# Nanobody substitutions against an RCK N-terminal domain

The target was an RCK N-terminal domain-containing protein from Bacilli, and the sequence used may be just one domain of it.

Target sequence: MANSHQQQSFAVLGLGKFGMALPMALLQADQDVFLVIDSNEEVVNDVAHLVTHAVIADATDEDELRDLDIGSFDHVFVTMGENVEGSIITTMLAKKIGAPDVTTRANN

Starting nanobody sequence: DVQLQASGGGSVQAGGSLRLSCVASQNLSSMYLIGWYRQVPGSQRERVALIRDDRIKYAGSVEGRFTISRDNAKNSIYLQMNNLKPEDSAVYYCRAIIIRSYWGQGTQVTVSS

Backbone model:
Amino acid sequence: MANSHQQQSFAVLGLGKFGMALPMALLQADQDVFLVIDSNEEVVNDVAHLVTHAVIADATDEDELRDLDIGSFDHVFVTMGENVEGSIITTMLAKKIGAPDVTTRANN
Amino acid sequence: DVQLQASGGGSVQAGGSLRLSCVASQNLSSMYLIGWYRQVPGSQRERVALIRDDRIKYAGSVEGRFTISRDNAKNSIYLQMNNLKPEDSAVYYCRAIIIRSYWGQGTQVTVSS
Repeated sequence: MANSHQQQSFAVLGLGKFGMALPMALLQADQDVFLVIDSNEEVVNDVAHLVTHAVIADATDEDELRDLDIGSFDHVFVTMGENVEGSIITTMLAKKIGAPDVTTRANN
Repeated sequence: DVQLQASGGGSVQAGGSLRLSCVASQNLSSMYLIGWYRQVPGSQRERVALIRDDRIKYAGSVEGRFTISRDNAKNSIYLQMNNLKPEDSAVYYCRAIIIRSYWGQGTQVTVSS
């Protein structure tokens, strides 16, 4: 039945070297609606069939993040691992914009 | 690519109403975000209203006076503007985001006292 119960929204800012691993993990956890953004068009096109929305955008650009309404998501993941400076900037911007839960994963 | 054609602008006296329309060349139902923006010469473009999935948001300066809507069957996005003020004079642009952002060409709204 409608379950409605509680749905939580997720945004993934940058796929980094994880590629599809994080979106796939969220899908396996039965998480509904989410957005993936990446500045690389090929990355966005590759993931577009697996997520609710995939958008080409620069996550280090405050205006683009505000335009995408990033602050409205319950959970924001910043996974631009290879781009450490980008991850720091994007994490700070997501918090500044008002996202209530920002998780950053910087990897090698 | 998505083409957006904006129309419905014009001149009206303060207190009047206008309805802006924006016709998209592709299906709106798959879009992440659709919205209306406005720009006065010499200023930054300002977001007026947006629809993101099932959420609608308005700029505080227009809330209660403007209504954004869409008609997926006509691939059209609308902005109903009531109780217009001279401060609302601007070029209004529609916008759609699917994989990337697309903008309409703009439509001028002029409100005179």

The site combined a largely hydrophobic patch (target L35, H53, V55, I56, L68 and F73) with a polar rim (E41, R66, D67, D69 and S72). Numbering is sequential along each chain and follows no antibody scheme. All structures and effects on binding were computed, not measured. Each round altered the baseline, the best design up to that point, and was compared with it.

## Round 1: Y32→F

Binder Y32, in CDR1, lay against target L35, H53, V55, L68 and F73 and hydrogen-bonded to the L68 backbone. Changing it to phenylalanine was predicted to be harmful. The variant could not be placed with confidence, but since only the hydroxyl had been removed, the hydrogen bond probably mattered.

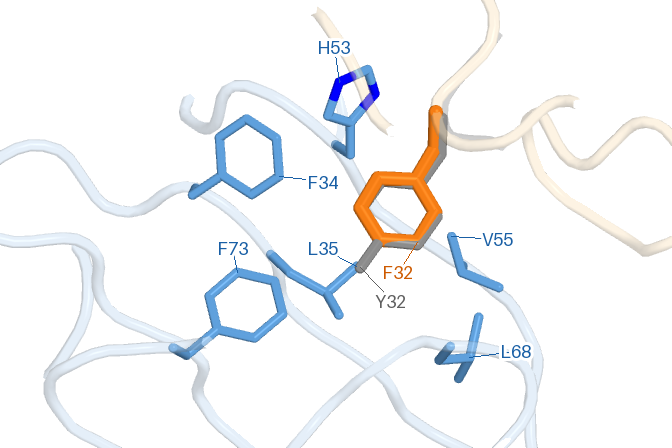
Y32→F beside target L35, H53, V55, L68 and F73, with the old side chain gray, the new one orange and target residues blue. The close-ups each come from a single predicted structure, whose polar contacts are dashed; some don't hold up in repeat predictions, and the text doesn't count them.

## Round 2: Y32→P and R55→F

Proline replaced Y32 in the hydrophobic patch, and phenylalanine replaced CDR2's R55, which had rested on target S72. The pair was predicted to be very harmful, and no reliable pose emerged. Proline lacks tyrosine's reach and constrains the backbone, though its effect could not be separated from that of R55→F.

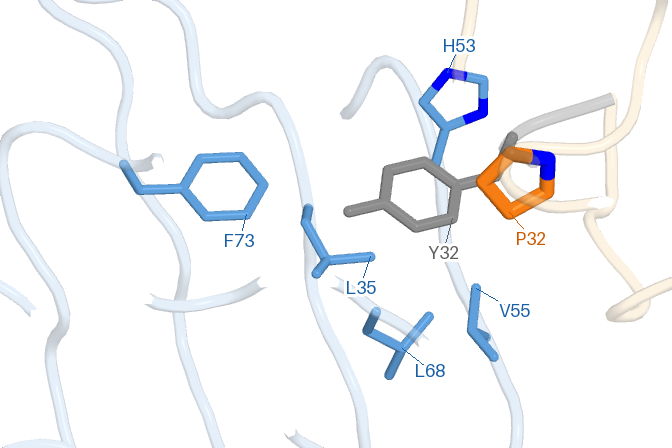
Y32→P with target L35, H53, V55, L68 and F73.

## Round 3: Y32→T

Threonine offered a hydroxyl without the ring that Y32 laid across the target's patch. The prediction was strongly harmful, with the binding position unresolved. Such a short side chain could presumably neither fill the space nor reach the target's L68 backbone.

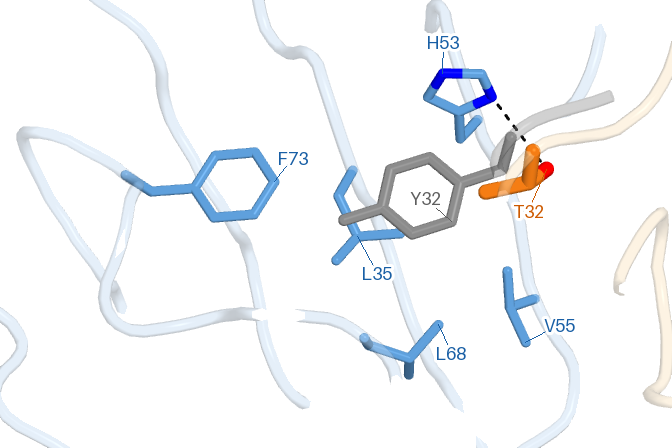
Y32→T among target L35, H53, V55, L68 and F73.

## Round 4: Y32→W and R100→V

Tryptophan took Y32's place against the patch, while valine replaced R100, the CDR3 residue salt-bridged to target E41. Together they were predicted to be very harmful. No trustworthy complex was obtained, and either an oversized ring or the missing salt bridge could have contributed.

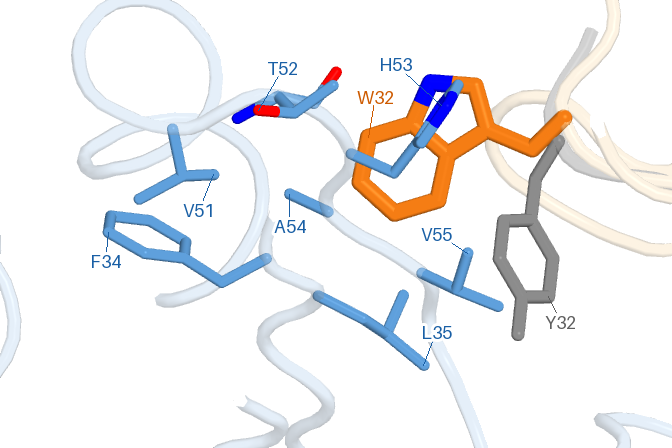
Y32→W, laid onto the baseline pose, near target F34, L35, H53 and V55.

## Round 5: Y32→K

Lysine was substituted for the tyrosine that contacted target L35, V55, L68 and their neighbors. This was predicted to be severely harmful, and the placement was uncertain. A flexible, charged chain was probably a poor substitute for a flat ring among these nonpolar residues.

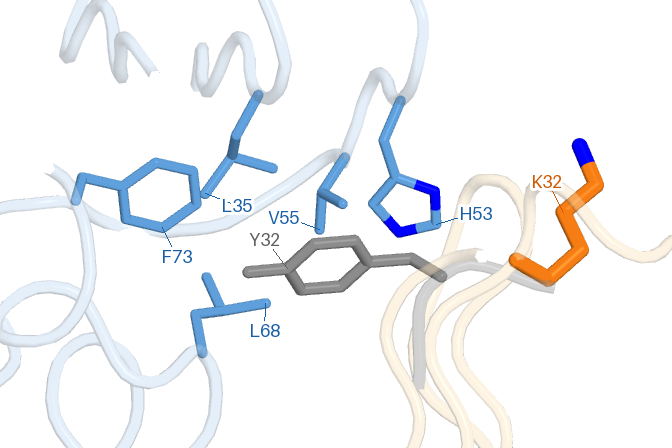
Y32→K facing target L35, H53, V55, L68 and F73.

## Round 6: R100→G

Glycine removed the binder side chain that paired with target E41. The change was predicted to be harmful and gave no dependable pose. Losing the E41 contact was one likely cause, and a more flexible CDR3 was another.

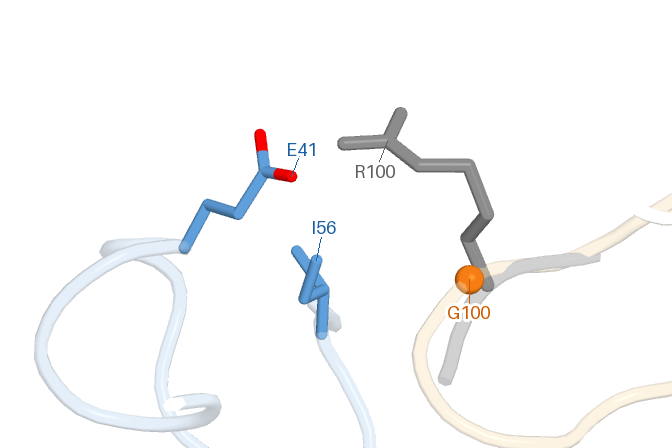
R100→G with target E41 and I56.

## Round 7: Y32→R and R52→Y

Arginine replaced Y32 in the patch. Tyrosine replaced CDR2's R52, which had touched target F73 and held D69 through a salt bridge and a backbone hydrogen bond. The combination was predicted to be harmful. With two substitutions and no convincing pose, the cause remained open, although putting a charge in the patch was a plausible cost.

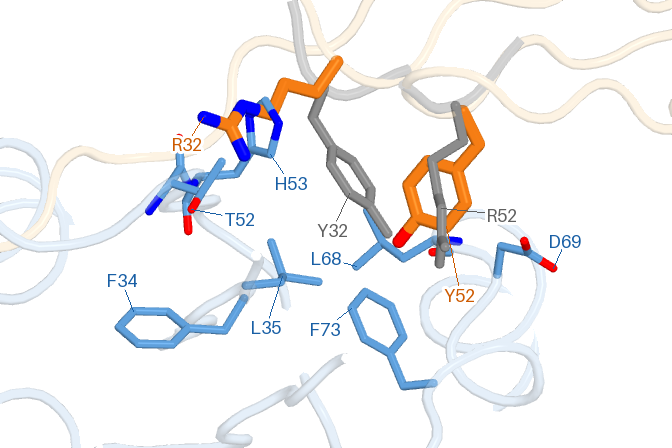
Y32→R and R52→Y, laid onto the baseline pose, with target L35, H53, L68, D69 and F73.

## Round 8: S30→L

Binder S30, in CDR1, only grazed target H53. Leucine here was predicted to be harmless, but brought no gain. It made the same marginal contact, suggesting that little target surface lay within reach.

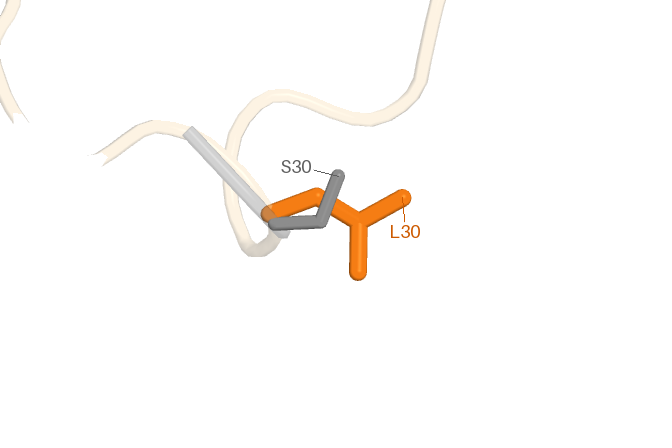
S30→L, with no target residue near enough to draw.

## Round 9: S30→H

Histidine was next to replace the serine at the fringe of target H53. The predicted effect was neutral. The ring also just brushed H53, apparently too distant to stack on it.

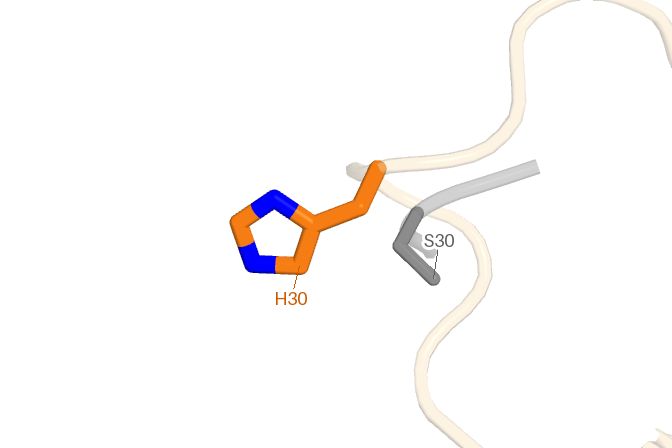
S30→H, with no target residue in drawing range.

## Round 10: S30→D

Aspartate added a negative charge where S30 skimmed target H53. It was predicted to be harmless. The contact stayed faint, and a new one between binder I99 and target V44 brought no evident benefit. Position 30 seemed too peripheral for its chemistry to matter, and serine stayed.

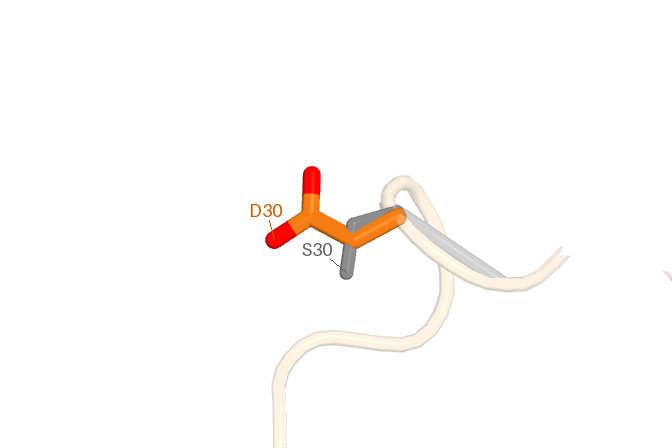
S30→D, with no target residue close enough to show.

## Round 11: I99→Y

Binder I99, in CDR3, leaned on target I56 and formed a backbone-to-backbone hydrogen bond with it. Tyrosine was predicted to be helpful, and this variant became the baseline. Y99 kept the backbone bond but lost the packing against I56, so the contacts did not explain the gain. The larger ring may have fitted the neighboring helix better.

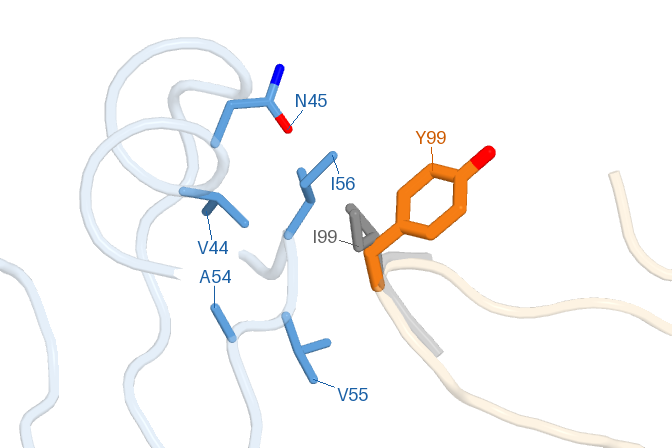
I99→Y near target V44, N45, A54, V55 and I56.

## Round 12: R52→K and Y99→H

Lysine replaced R52, which had packed against target D69 and F73 and salt-bridged D69. Histidine replaced Y99, the backbone partner of target I56. The pair was predicted to be harmful.

H99 preserved the backbone bond. K52 kept the salt bridge and gained a hydrogen bond to target S72, but lost the packing, while binder R55 and K57 both let go of S72. Either this looser CDR2 contact or the smaller ring at 99 could have been responsible.

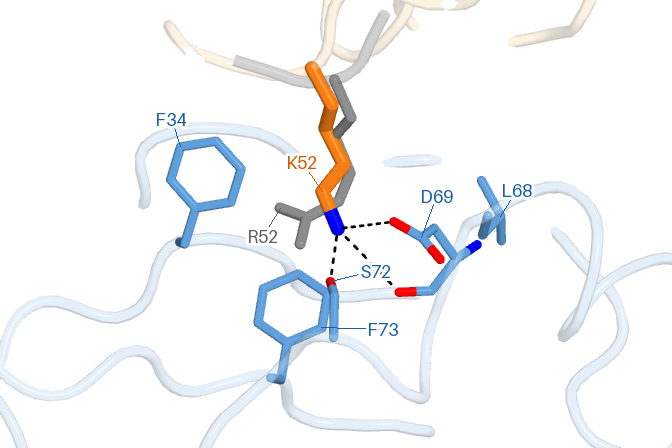
R52→K with target F34, L68, D69, S72 and F73.

## Round 13: I34→V and I98→R

Binder I34, in CDR1, had no persistent target contact, and I98, in CDR3, only brushed target A54 and V55. Their replacement by valine and arginine was predicted to be helpful, and both were carried into the new baseline.

Neither new residue engaged the target any more than the old one had. Elsewhere, framework R47 traded its hydrogen bond to the target's R66 backbone for packing against R66 and D67, bringing two positive charges close. Binder D53 lost contact with target F34, and K57 lost its bond to target S72. These mixed shifts left the gain unexplained. An indirect effect on loop shape was possible, but neither substitution could be credited alone.

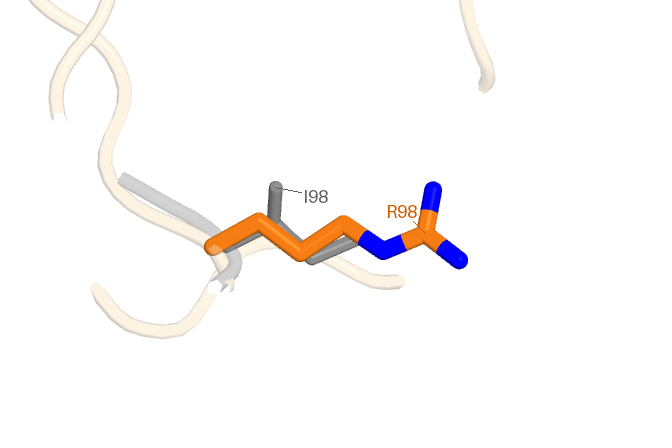
I98→R, with no target residue near enough to draw.

## Round 14: R100→Y

Binder R100 now rested on target I56 as well as pairing with E41. Tyrosine was predicted to be harmless, without an advantage that would change the baseline. Y100 hydrogen-bonded to E41 and packed against both target residues, and binder D53 regained target F34. Set beside the glycine result, this suggested that a long side chain reaching E41 mattered more than positive charge.

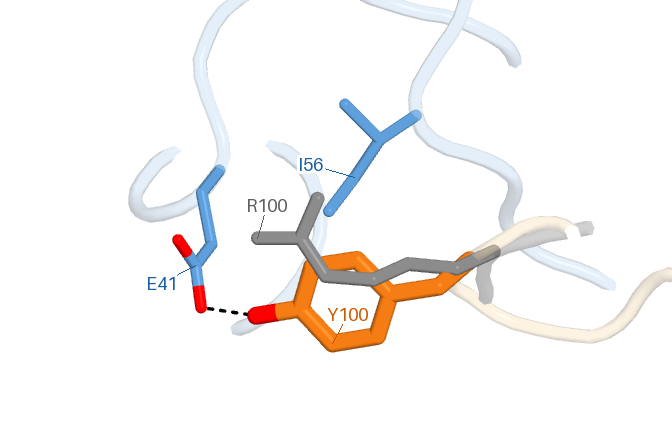
R100→Y against target E41 and I56.

## Round 15: Y32→H and K57→R

Histidine replaced Y32, still in the patch and bonded to the target's L68 backbone. Arginine replaced CDR2's K57, a salt-bridge partner of target D69. The prediction was very harmful, and the complex could not be modelled reliably. Because arginine kept the charge, the shorter, more polar ring at 32 was the likelier cause, though it was not tested alone.

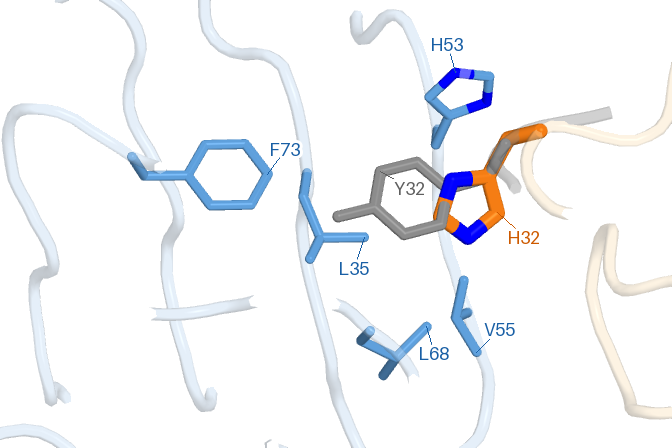
Y32→H with target L35, H53, V55, L68 and F73.

## Round 16: S30→Y and R52→Y

Tyrosines replaced S30, at the edge of target H53, and R52, which by now salt-bridged target D69, hydrogen-bonded to S72 and touched F73. The two were predicted to be harmless overall, and neither was kept.

Y30 remained peripheral. Y52 hydrogen-bonded to the target's D67 backbone and lay against D67, L68 and D69, while binder R55 took over the bonds to D69 and S72. Binder Y32, L33 and R95 lost their packing on target V55, L68 and D67, respectively, so gains and losses seemed to cancel.

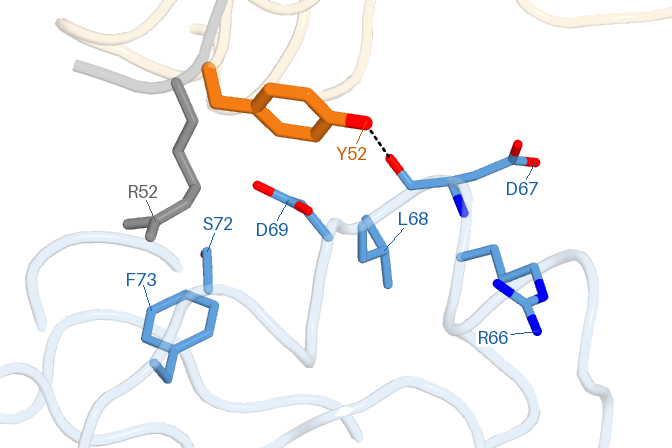
R52→Y with target R66, D67, L68, D69, S72 and F73.

## Round 17: R52→Y

Tyrosine alone replaced the arginine contacting target D69, S72 and F73. Its predicted effect was neutral, and the baseline stood. The rearrangement of round 16 recurred, with binder D53 also touching target F34, so it had not required Y30. Binder R55 probably compensated for the lost arginine. This tolerance also pointed toward Y32→R as the problem in round 7, although the baseline had since changed.

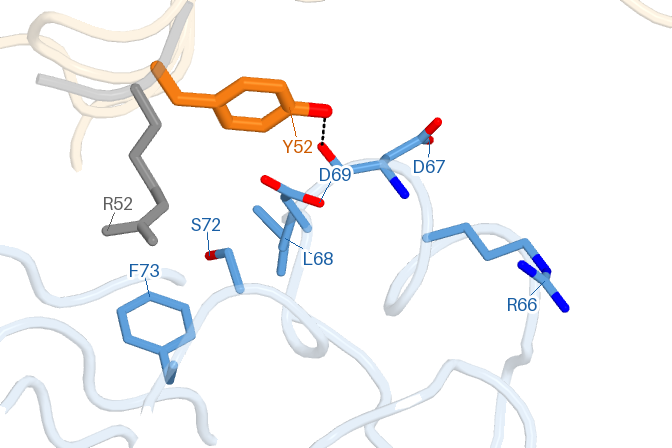
R52→Y as a single substitution beside target R66, D67, L68, D69, S72 and F73.

## The resulting design

The best design carried I34→V, I98→R and I99→Y. It was predicted to bind far better than the starting nanobody, with moderate confidence in the modelled interface.

Final nanobody sequence: DVQLQASGGGSVQAGGSLRLSCVASQNLSSMYLVGWYRQVPGSQRERVALIRDDRIKYAGSVEGRFTISRDNAKNSIYLQMNNLKPEDSAVYYCRAIRYRSYWGQGTQVTVSS

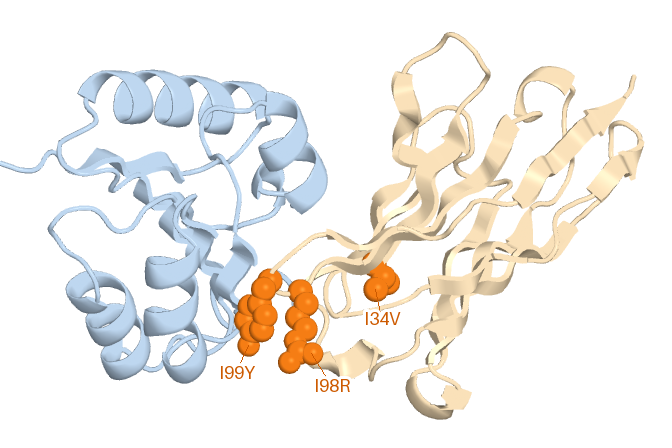
The final complex, with the target pale blue, the binder pale orange and side chains that differ from the start as orange spheres.

## What the target wanted from a binder

The predictions favored tyrosine at binder position 32, covering the hydrophobic patch and hydrogen-bonding to the target's L68 backbone, with binder L33 and I97 adding nonpolar contacts. Every variant lacking Y32 was predicted to be worse, even the one with phenylalanine.

In CDR3, they favored tyrosine at 99, which bonded through its backbone to target I56 and, in the final model, packed on target A48. Position 100 suited arginine or tyrosine, both able to reach target E41. Binder V34 and R98 were favored as a pair, for unclear reasons, while position 30 accepted everything tried.

Along the acidic rim, the final model placed binder R47, R95 and Y37 against target D67, and R52 and K57 against target D69. Tyrosine was tolerated at 52, apparently because R55 could step in. The predictions argued against replacing Y32, cutting position 100 down to glycine, or combining lysine at 52 with histidine at 99.